# Substitutions in a minibinder against a SmpA/OmlA family protein

The target is a SmpA/OmlA family protein from Sulfurirhabdus autotrophica, and the sequence used here may be a single domain of it.

Target sequence: MSYYTVTMAAEIPFEKFRILDDGMSVAEVVLLAGEPDRETHVQSHRWVSRKIWYYIPKDRSGWLTTITFDNNGRVFSIERVKP

Starting binder, a helical design of 64 residues: MSKEELYRNAVYAVIEVALEAAGGNSRFRRKLRELKELPDGGEEDPKELLYRAMDLYFEILEAQ

The predicted pose of the binder on its target:
């Protein structure tokens, strides 16, 4: 039995990462990069919440990409970290 | 949201994915639980904790 979770959207390839931009909608991000590995929500104030998407690499060669969306469902920030 | 908080949330996200990968392996589960307690302690840099979480996750995948 293989434990490769090949069906998960892992990392975002460089060619797609360079097209990601602030202000993109959730739908545009999914079309470009696929569905995230994990989604969390963080409440800053009673009127301010943020959706955070994590693209987690499947091996040591990849990058962790974190996309934060604002309350309007638009990309607010993009972070990429090499583990 | 602060960058510190962003990294802390990333640590939890990685740990949850790693727990799924670890399955019933009690050694890996224990290491992940111990790591999960560290971000709230405030002693270590959350970015360094993220690297440690990622390293453990890759170790789990490589052991499969």
């Amino acid at each position: 039995m293989s434990y490769y979770t090949v069906t998960m959207a892992a990392e975002i390839p460089f060619e797609k990462f360079r097209i990601l931009d602030d202000g993109m909608s959730v739908a545009e991000v999914v079309l470009l990069a696929g569905e995230p590995d994990r989604e969390t929500h963080v409440q800053s104030h009673r009127w301010v919440s943020r959706k955070i998407w994590y693209y987690i690499p499947k091996d040591r060669s990849g990058w962790l990409t974190t996309i934060t969306f604002d309350n309007n469902g638009r990309v607010f920030s993009i972070e990429r970290v090499k583990p | 949201m602060s960058k510190e908080e962003l990294y802390r949330n990333a640590v939890y996200a990685v740990i949850e994915v790693a727990l799924e990968a670890a399955g019933g392996n009690s050694r890996f589960r224990r290491k992940l639980r111990e790591l999960k307690e560290l971000p709230d302690g405030g002693e270590e840099d959350p970015k360094e904790l993220l690297y440690r979480a990622m390293d453990l996750y890759f170790e789990i995948l490589e052991a499969q």

The site spans a set of target strands, which carry R38, V42, Y54, L64, E79 and V81, along with the loop from I56 to R60 and the chain end at P83. The binder meets it mainly through helices 1 and 3. All structures and effects on binding described here are computed, not measured.

Each candidate is built on the best design so far, the incumbent, and replaces it only if predicted to bind better.

## Y57->A

Per the model, Y57->A probably lowers affinity for the target. In the incumbent, Y57 on binder helix 3 rests against target I56. With alanine, the binder cannot be placed reliably, so there are no new contacts to inspect. A methyl group may be too small to replace the ring's nonpolar surface. Y57 stays.

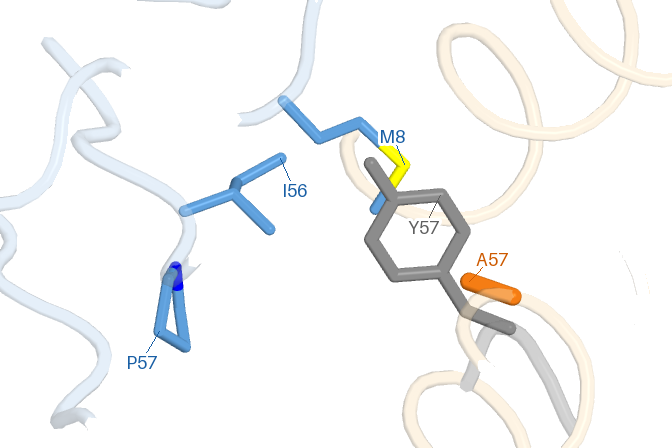
Y57->A, with the old side chain in gray, the new one in orange, and target M8, I56 and P57 in blue. The close-ups each come from a single predicted structure, whose polar contacts are dashed; the description keeps to bonds found in a majority of the models.

## A13->E

For the binder in complex with the target, A13->E is predicted to be affinity-neutral. A13 on helix 1 lies against target R38 and Y54. Glutamate keeps both, reaches target T40 and forms a salt bridge with R38, while binder M54 loses touch with target I56. The cost of stripping water from the charges may cancel the benefit of pairing them. The incumbent is unchanged.

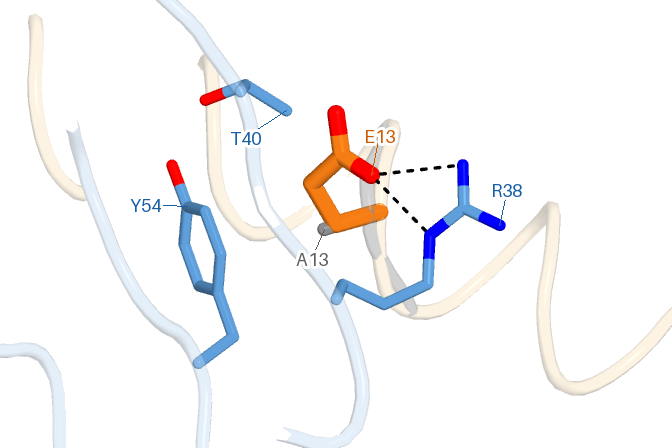
A13->E with target R38, T40 and Y54.

## F58->W

Swapping in F58->W is expected to make the design a stronger binder. F58 on helix 3 sits against target P57, D59, R60 and P83. Tryptophan lies along target K58, D59, R60 and P83 and forms a hydrogen bond to the backbone of P57. Its indole offers an NH donor that phenylalanine lacks, plus a broader face, which plausibly suits this loop.

Elsewhere, binder L6, Y7 and V14 gain contact with target E79, V81 and I56, respectively. Binder M1 leaves target I52, and binder E62 loses its salt bridge to target R60. This candidate becomes the incumbent.

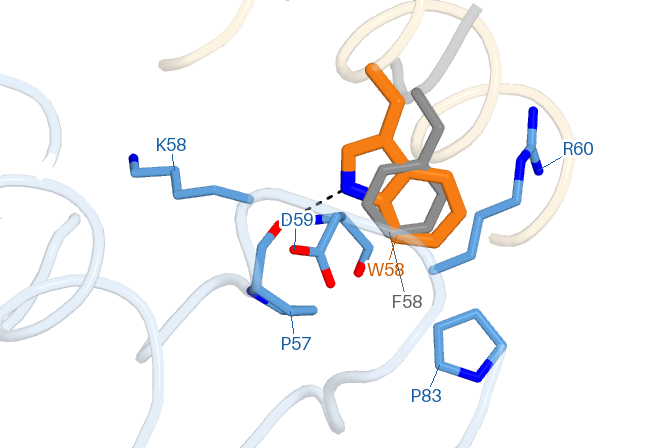
F58->W with target P57, K58, D59, R60 and P83.

## N9->F and Y51->F

Following N9->F and Y51->F, the complex is predicted to be more stable. On helix 1, N9 only grazes target V42 and Y54, whereas F9 settles against target V42 and W47. On helix 3, Y51 touches target P83, and F51 adds the neighboring K82. Binder M1 and K3 gain packing with target R50 and E79, and binder E5 pairs with target R46, while binder M54 loses target I56.

Both substitutions make the surface less polar and perhaps easier to bury, but their contributions cannot be separated. Both are carried forward.

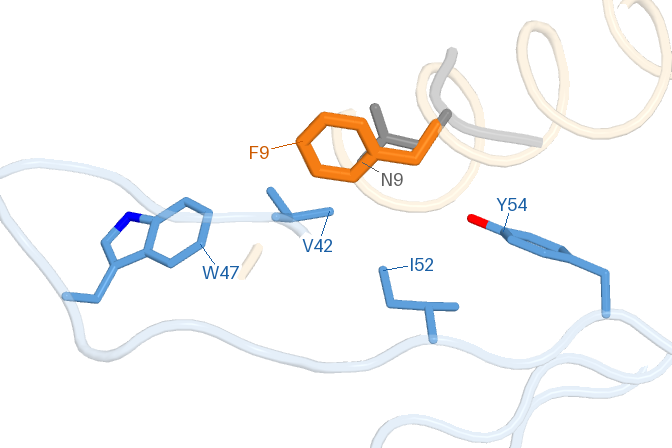
N9->F with target V42, W47, I52 and Y54.

## V17->M

The model's output for V17->M is severely impaired binding. V17 on helix 1 fits against target R38 and I56, and methionine touches the same residues. The only contact lost is the packing of binder K3 against target E79, so the contacts do not explain so large a drop. A long, flexible side chain may fit this spot less well than compact valine. V17 stays.

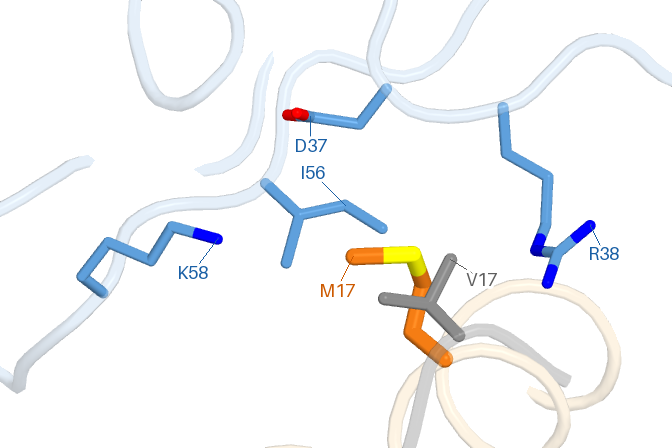
V17->M with target D37, R38, I56 and K58.

## L50->F

Per the model, L50->F probably leaves affinity about the same. L50 on helix 3 contacts target L64, and phenylalanine extends that reach to V81 and P83. Binder M54 regains target I56, but binder M1, K3 and Y7 lose their packing with target R50, E79 and V81. The larger ring seems to redistribute contact with no net benefit, and leucine is retained.

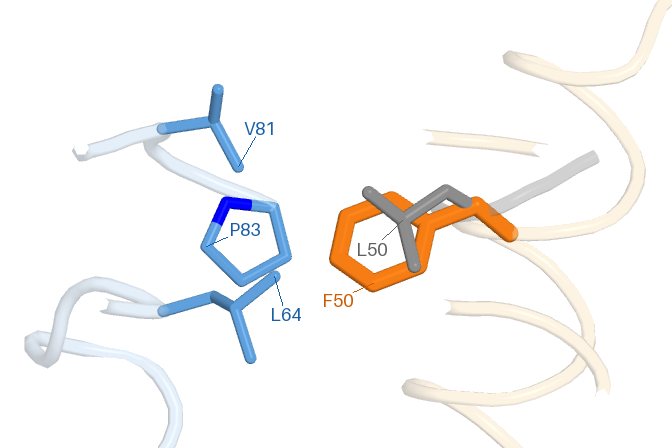
L50->F with target L64, V81 and P83.

## V14->L

In the modelled complex, V14->L is an affinity-neutral change. Either side chain at this helix 1 position touches target I56. Binder F9 picks up target I52, while binder E16 slips off target R38. There appears to be room for an extra carbon but no reward for it, so the incumbent stands.

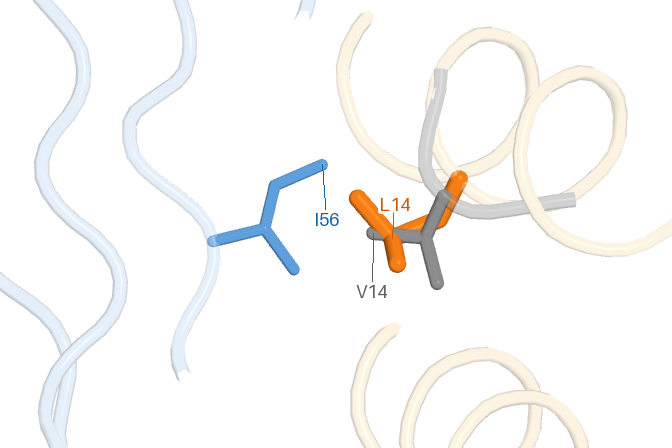
V14->L with target I56.

## F9->H

Swapping in F9->H is predicted to give an about equally good binder. Histidine keeps the contact with target V42 but not W47. Binder M1 and K3 lose packing with target R50 and E79, and the salt bridge from binder E5 to target R46 disappears. These contacts apparently count for little, and a more polar ring can serve at position 9. F9 is kept.

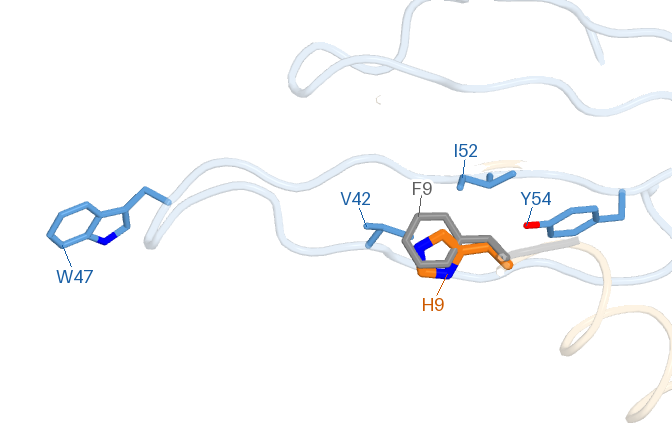
F9->H with target V42, W47, I52 and Y54.

## D55->Y

Following D55->Y, the modelled complex is more stable. D55 on helix 3 forms a salt bridge with target R60, and tyrosine gives this up to lie against target P83. Aromatic rings often pack well on proline, which may be worth more here than an ion pair competing with water. The gain comes even though binder E5, Y7 and F9 lose their contacts with target R46, V81 and W47. This candidate is the new incumbent.

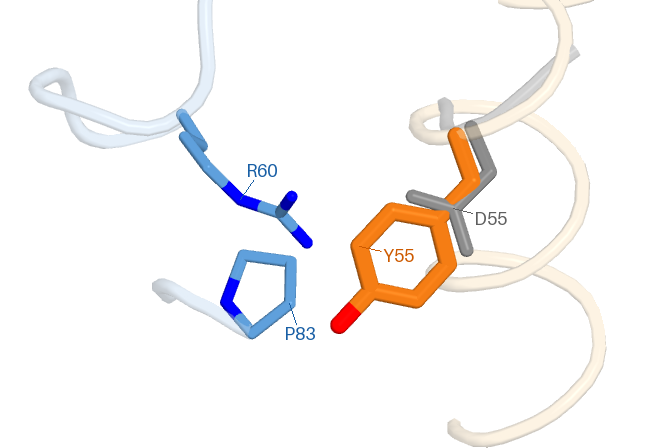
D55->Y with target R60 and P83.

## E16->D

For E16->D, the model returns essentially unaltered binding. E16 on helix 1 leans against target R38, and the shorter aspartate keeps that contact while adding a salt bridge. As at binder position 13, pairing a charge with this arginine brings no clear advantage. E16 stays.

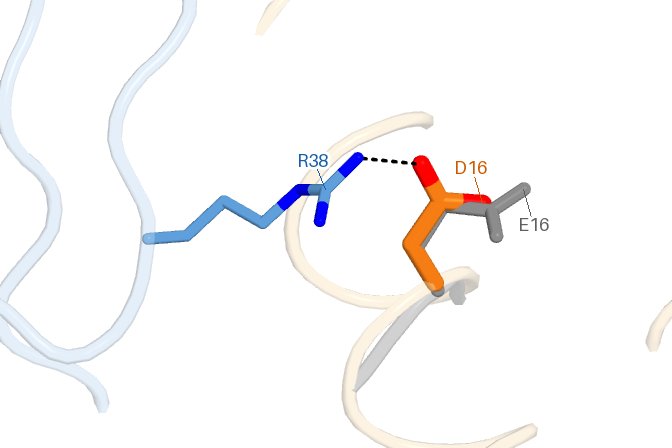
E16->D with target R38.

## L50->D and F51->Y

Per the model, L50->D with F51->Y probably lowers affinity sharply. Binder L50 rests on target L64, whereas aspartate finds no lasting partner. Binder F51 spans target V81, K82 and P83, whereas tyrosine keeps only P83. Binder L6 also loses target T66 and E79, and binder Y55 loses P83. New contacts from binder M1 and V17 to target V42 and D37, and a hydrogen bond from binder Y57 to target K58, do not compensate.

Placing a charge against a nonpolar patch is a likely cause, although the restored hydroxyl may also contribute. Neither substitution is kept.

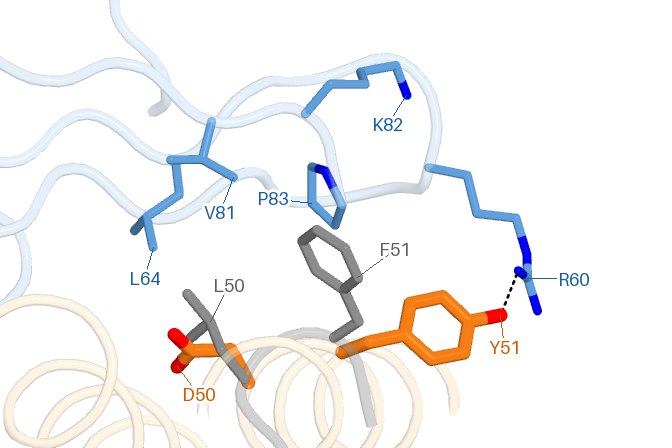
L50->D and F51->Y with target R60, L64, V81, K82 and P83.

## E59->D

For the bound design, E59->D is computed to be affinity-neutral. Neither acid at this helix 3 position makes persistent contact with the target, and the charge is conserved, so the interface presumably feels little difference. The incumbent remains.

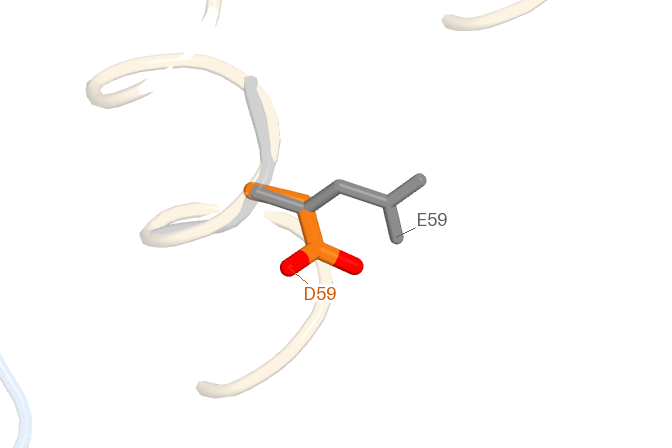
E59->D, with no target residue near enough to be drawn.

## E16->D and E44->G

Swapping in E16->D and E44->G is expected to leave the design binding about as well as before. D16 again forms a salt bridge with target R38, and binder E20 now does too. Position 44 lies in a binder loop and does not engage the target as either glutamate or glycine. Since E16->D alone is also neutral, the glycine seems to be simply tolerated. Neither is adopted.

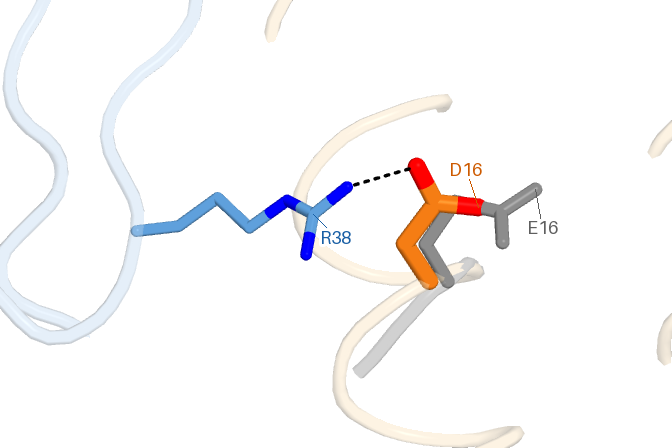
E16->D with target R38.

## S26->E

Following S26->E, the complex is predicted to be about equally stable. The position is on binder helix 2, and neither serine nor glutamate holds a contact with the target. The added charge seems to have no partner across the interface, and S26 stays.

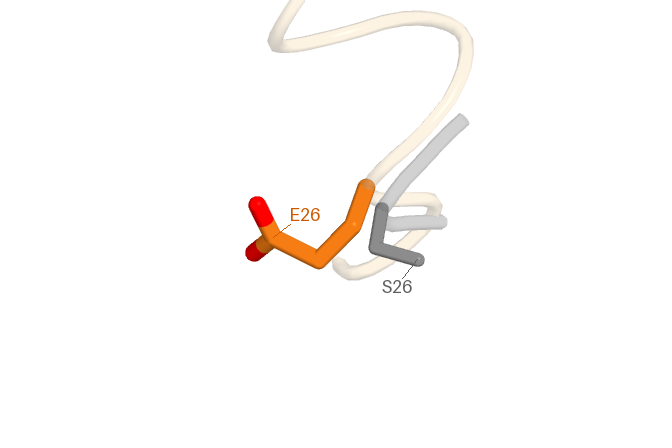
S26->E, with no target residue close enough to show.

## K3->R and F9->Y

Model output for K3->R with F9->Y shows little change in binding. On helix 1, arginine preserves lysine's salt bridge to target E79 but not its packing there, while tyrosine touches target V42 as phenylalanine does. Binder E20 gains a salt bridge to target R38. Keeping a positive charge and a ring in the same places probably preserves what these positions supply. The incumbent holds.

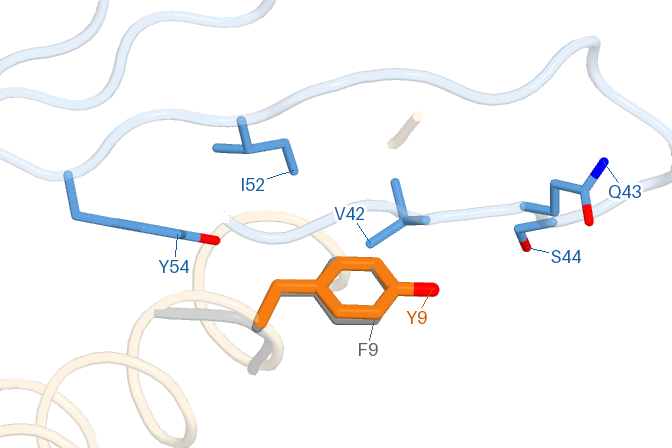
F9->Y with target V42, Q43, S44, I52 and Y54.

## V14->A

Per the model, V14->A probably causes a large loss of affinity. In this incumbent V14 only brushes target I56, and so does alanine. Binder L6 loses target E79, while binder M1 gains target V42 and binder E20 pairs with target R38. These shifts do not account for the drop. Since leucine is tolerated here and alanine is not, nonpolar bulk may be needed to support the binder's own helix packing. V14 stays.

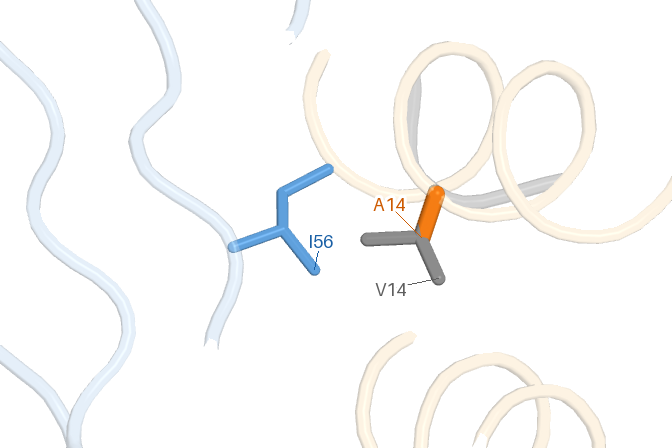
V14->A with target I56.

## E16->T and E20->V

For the binder in complex with the target, E16->T with E20->V is predicted to be strongly affinity-reducing. On helix 1 of the incumbent, E16 lies against target R38 and E20 just reaches it. The candidate has no dependable bound structure, so its contacts are unknown. Removing both acids may cost a favorable charge environment around the arginine, and the beta-branched replacements may also weaken the helix. Neither substitution can be blamed alone, and both are discarded.

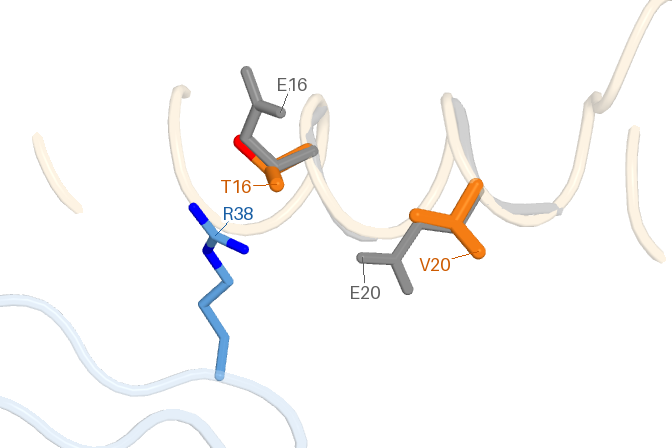
E16->T and E20->V, laid onto the earlier design's pose, with target R38.

## The final design

The best design overall is the incumbent established by D55->Y, which carries N9->F, Y51->F, D55->Y and F58->W. It is predicted to bind far better than the start, and its interface is modelled with confidence.

Final sequence: MSKEELYRFAVYAVIEVALEAAGGNSRFRRKLRELKELPDGGEEDPKELLFRAMYLYWEILEAQ

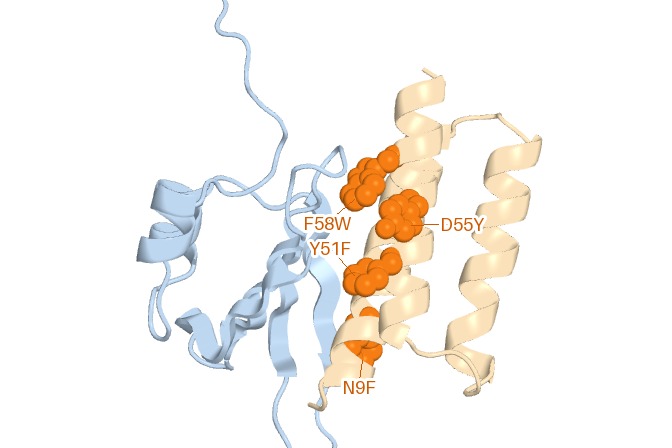
The whole final complex, with the target in pale blue, the binder in pale orange, and side chains that differ from the start as orange spheres.

## What this target wants from a binder

On binder helix 3, the predictions favor aromatic and nonpolar side chains. W58 lies along the target loop and hydrogen bonds to its backbone at P57, while binder F51, M54 and Y55 join it around target P83. Binder position 50 accepts leucine or phenylalanine against target L64, and position 57 favors tyrosine over alanine against target I56.

On helix 1, they favor compact valine at 17, against target R38 and I56, and valine or leucine at 14. Phenylalanine, histidine and tyrosine all appear workable at 9, opposite target V42, although the benefit of F9 is never separated from that of F51. Lysine or arginine at 3 can pair with target E79, and either acid serves at 16 beside target R38.

The predictions argue against alanine at binder position 14 or 57, methionine at 17, L50->D combined with F51->Y, and E16->T combined with E20->V. Extra salt bridges to target R38 and the substitutions tried away from the interface bring no clear predicted gain in affinity.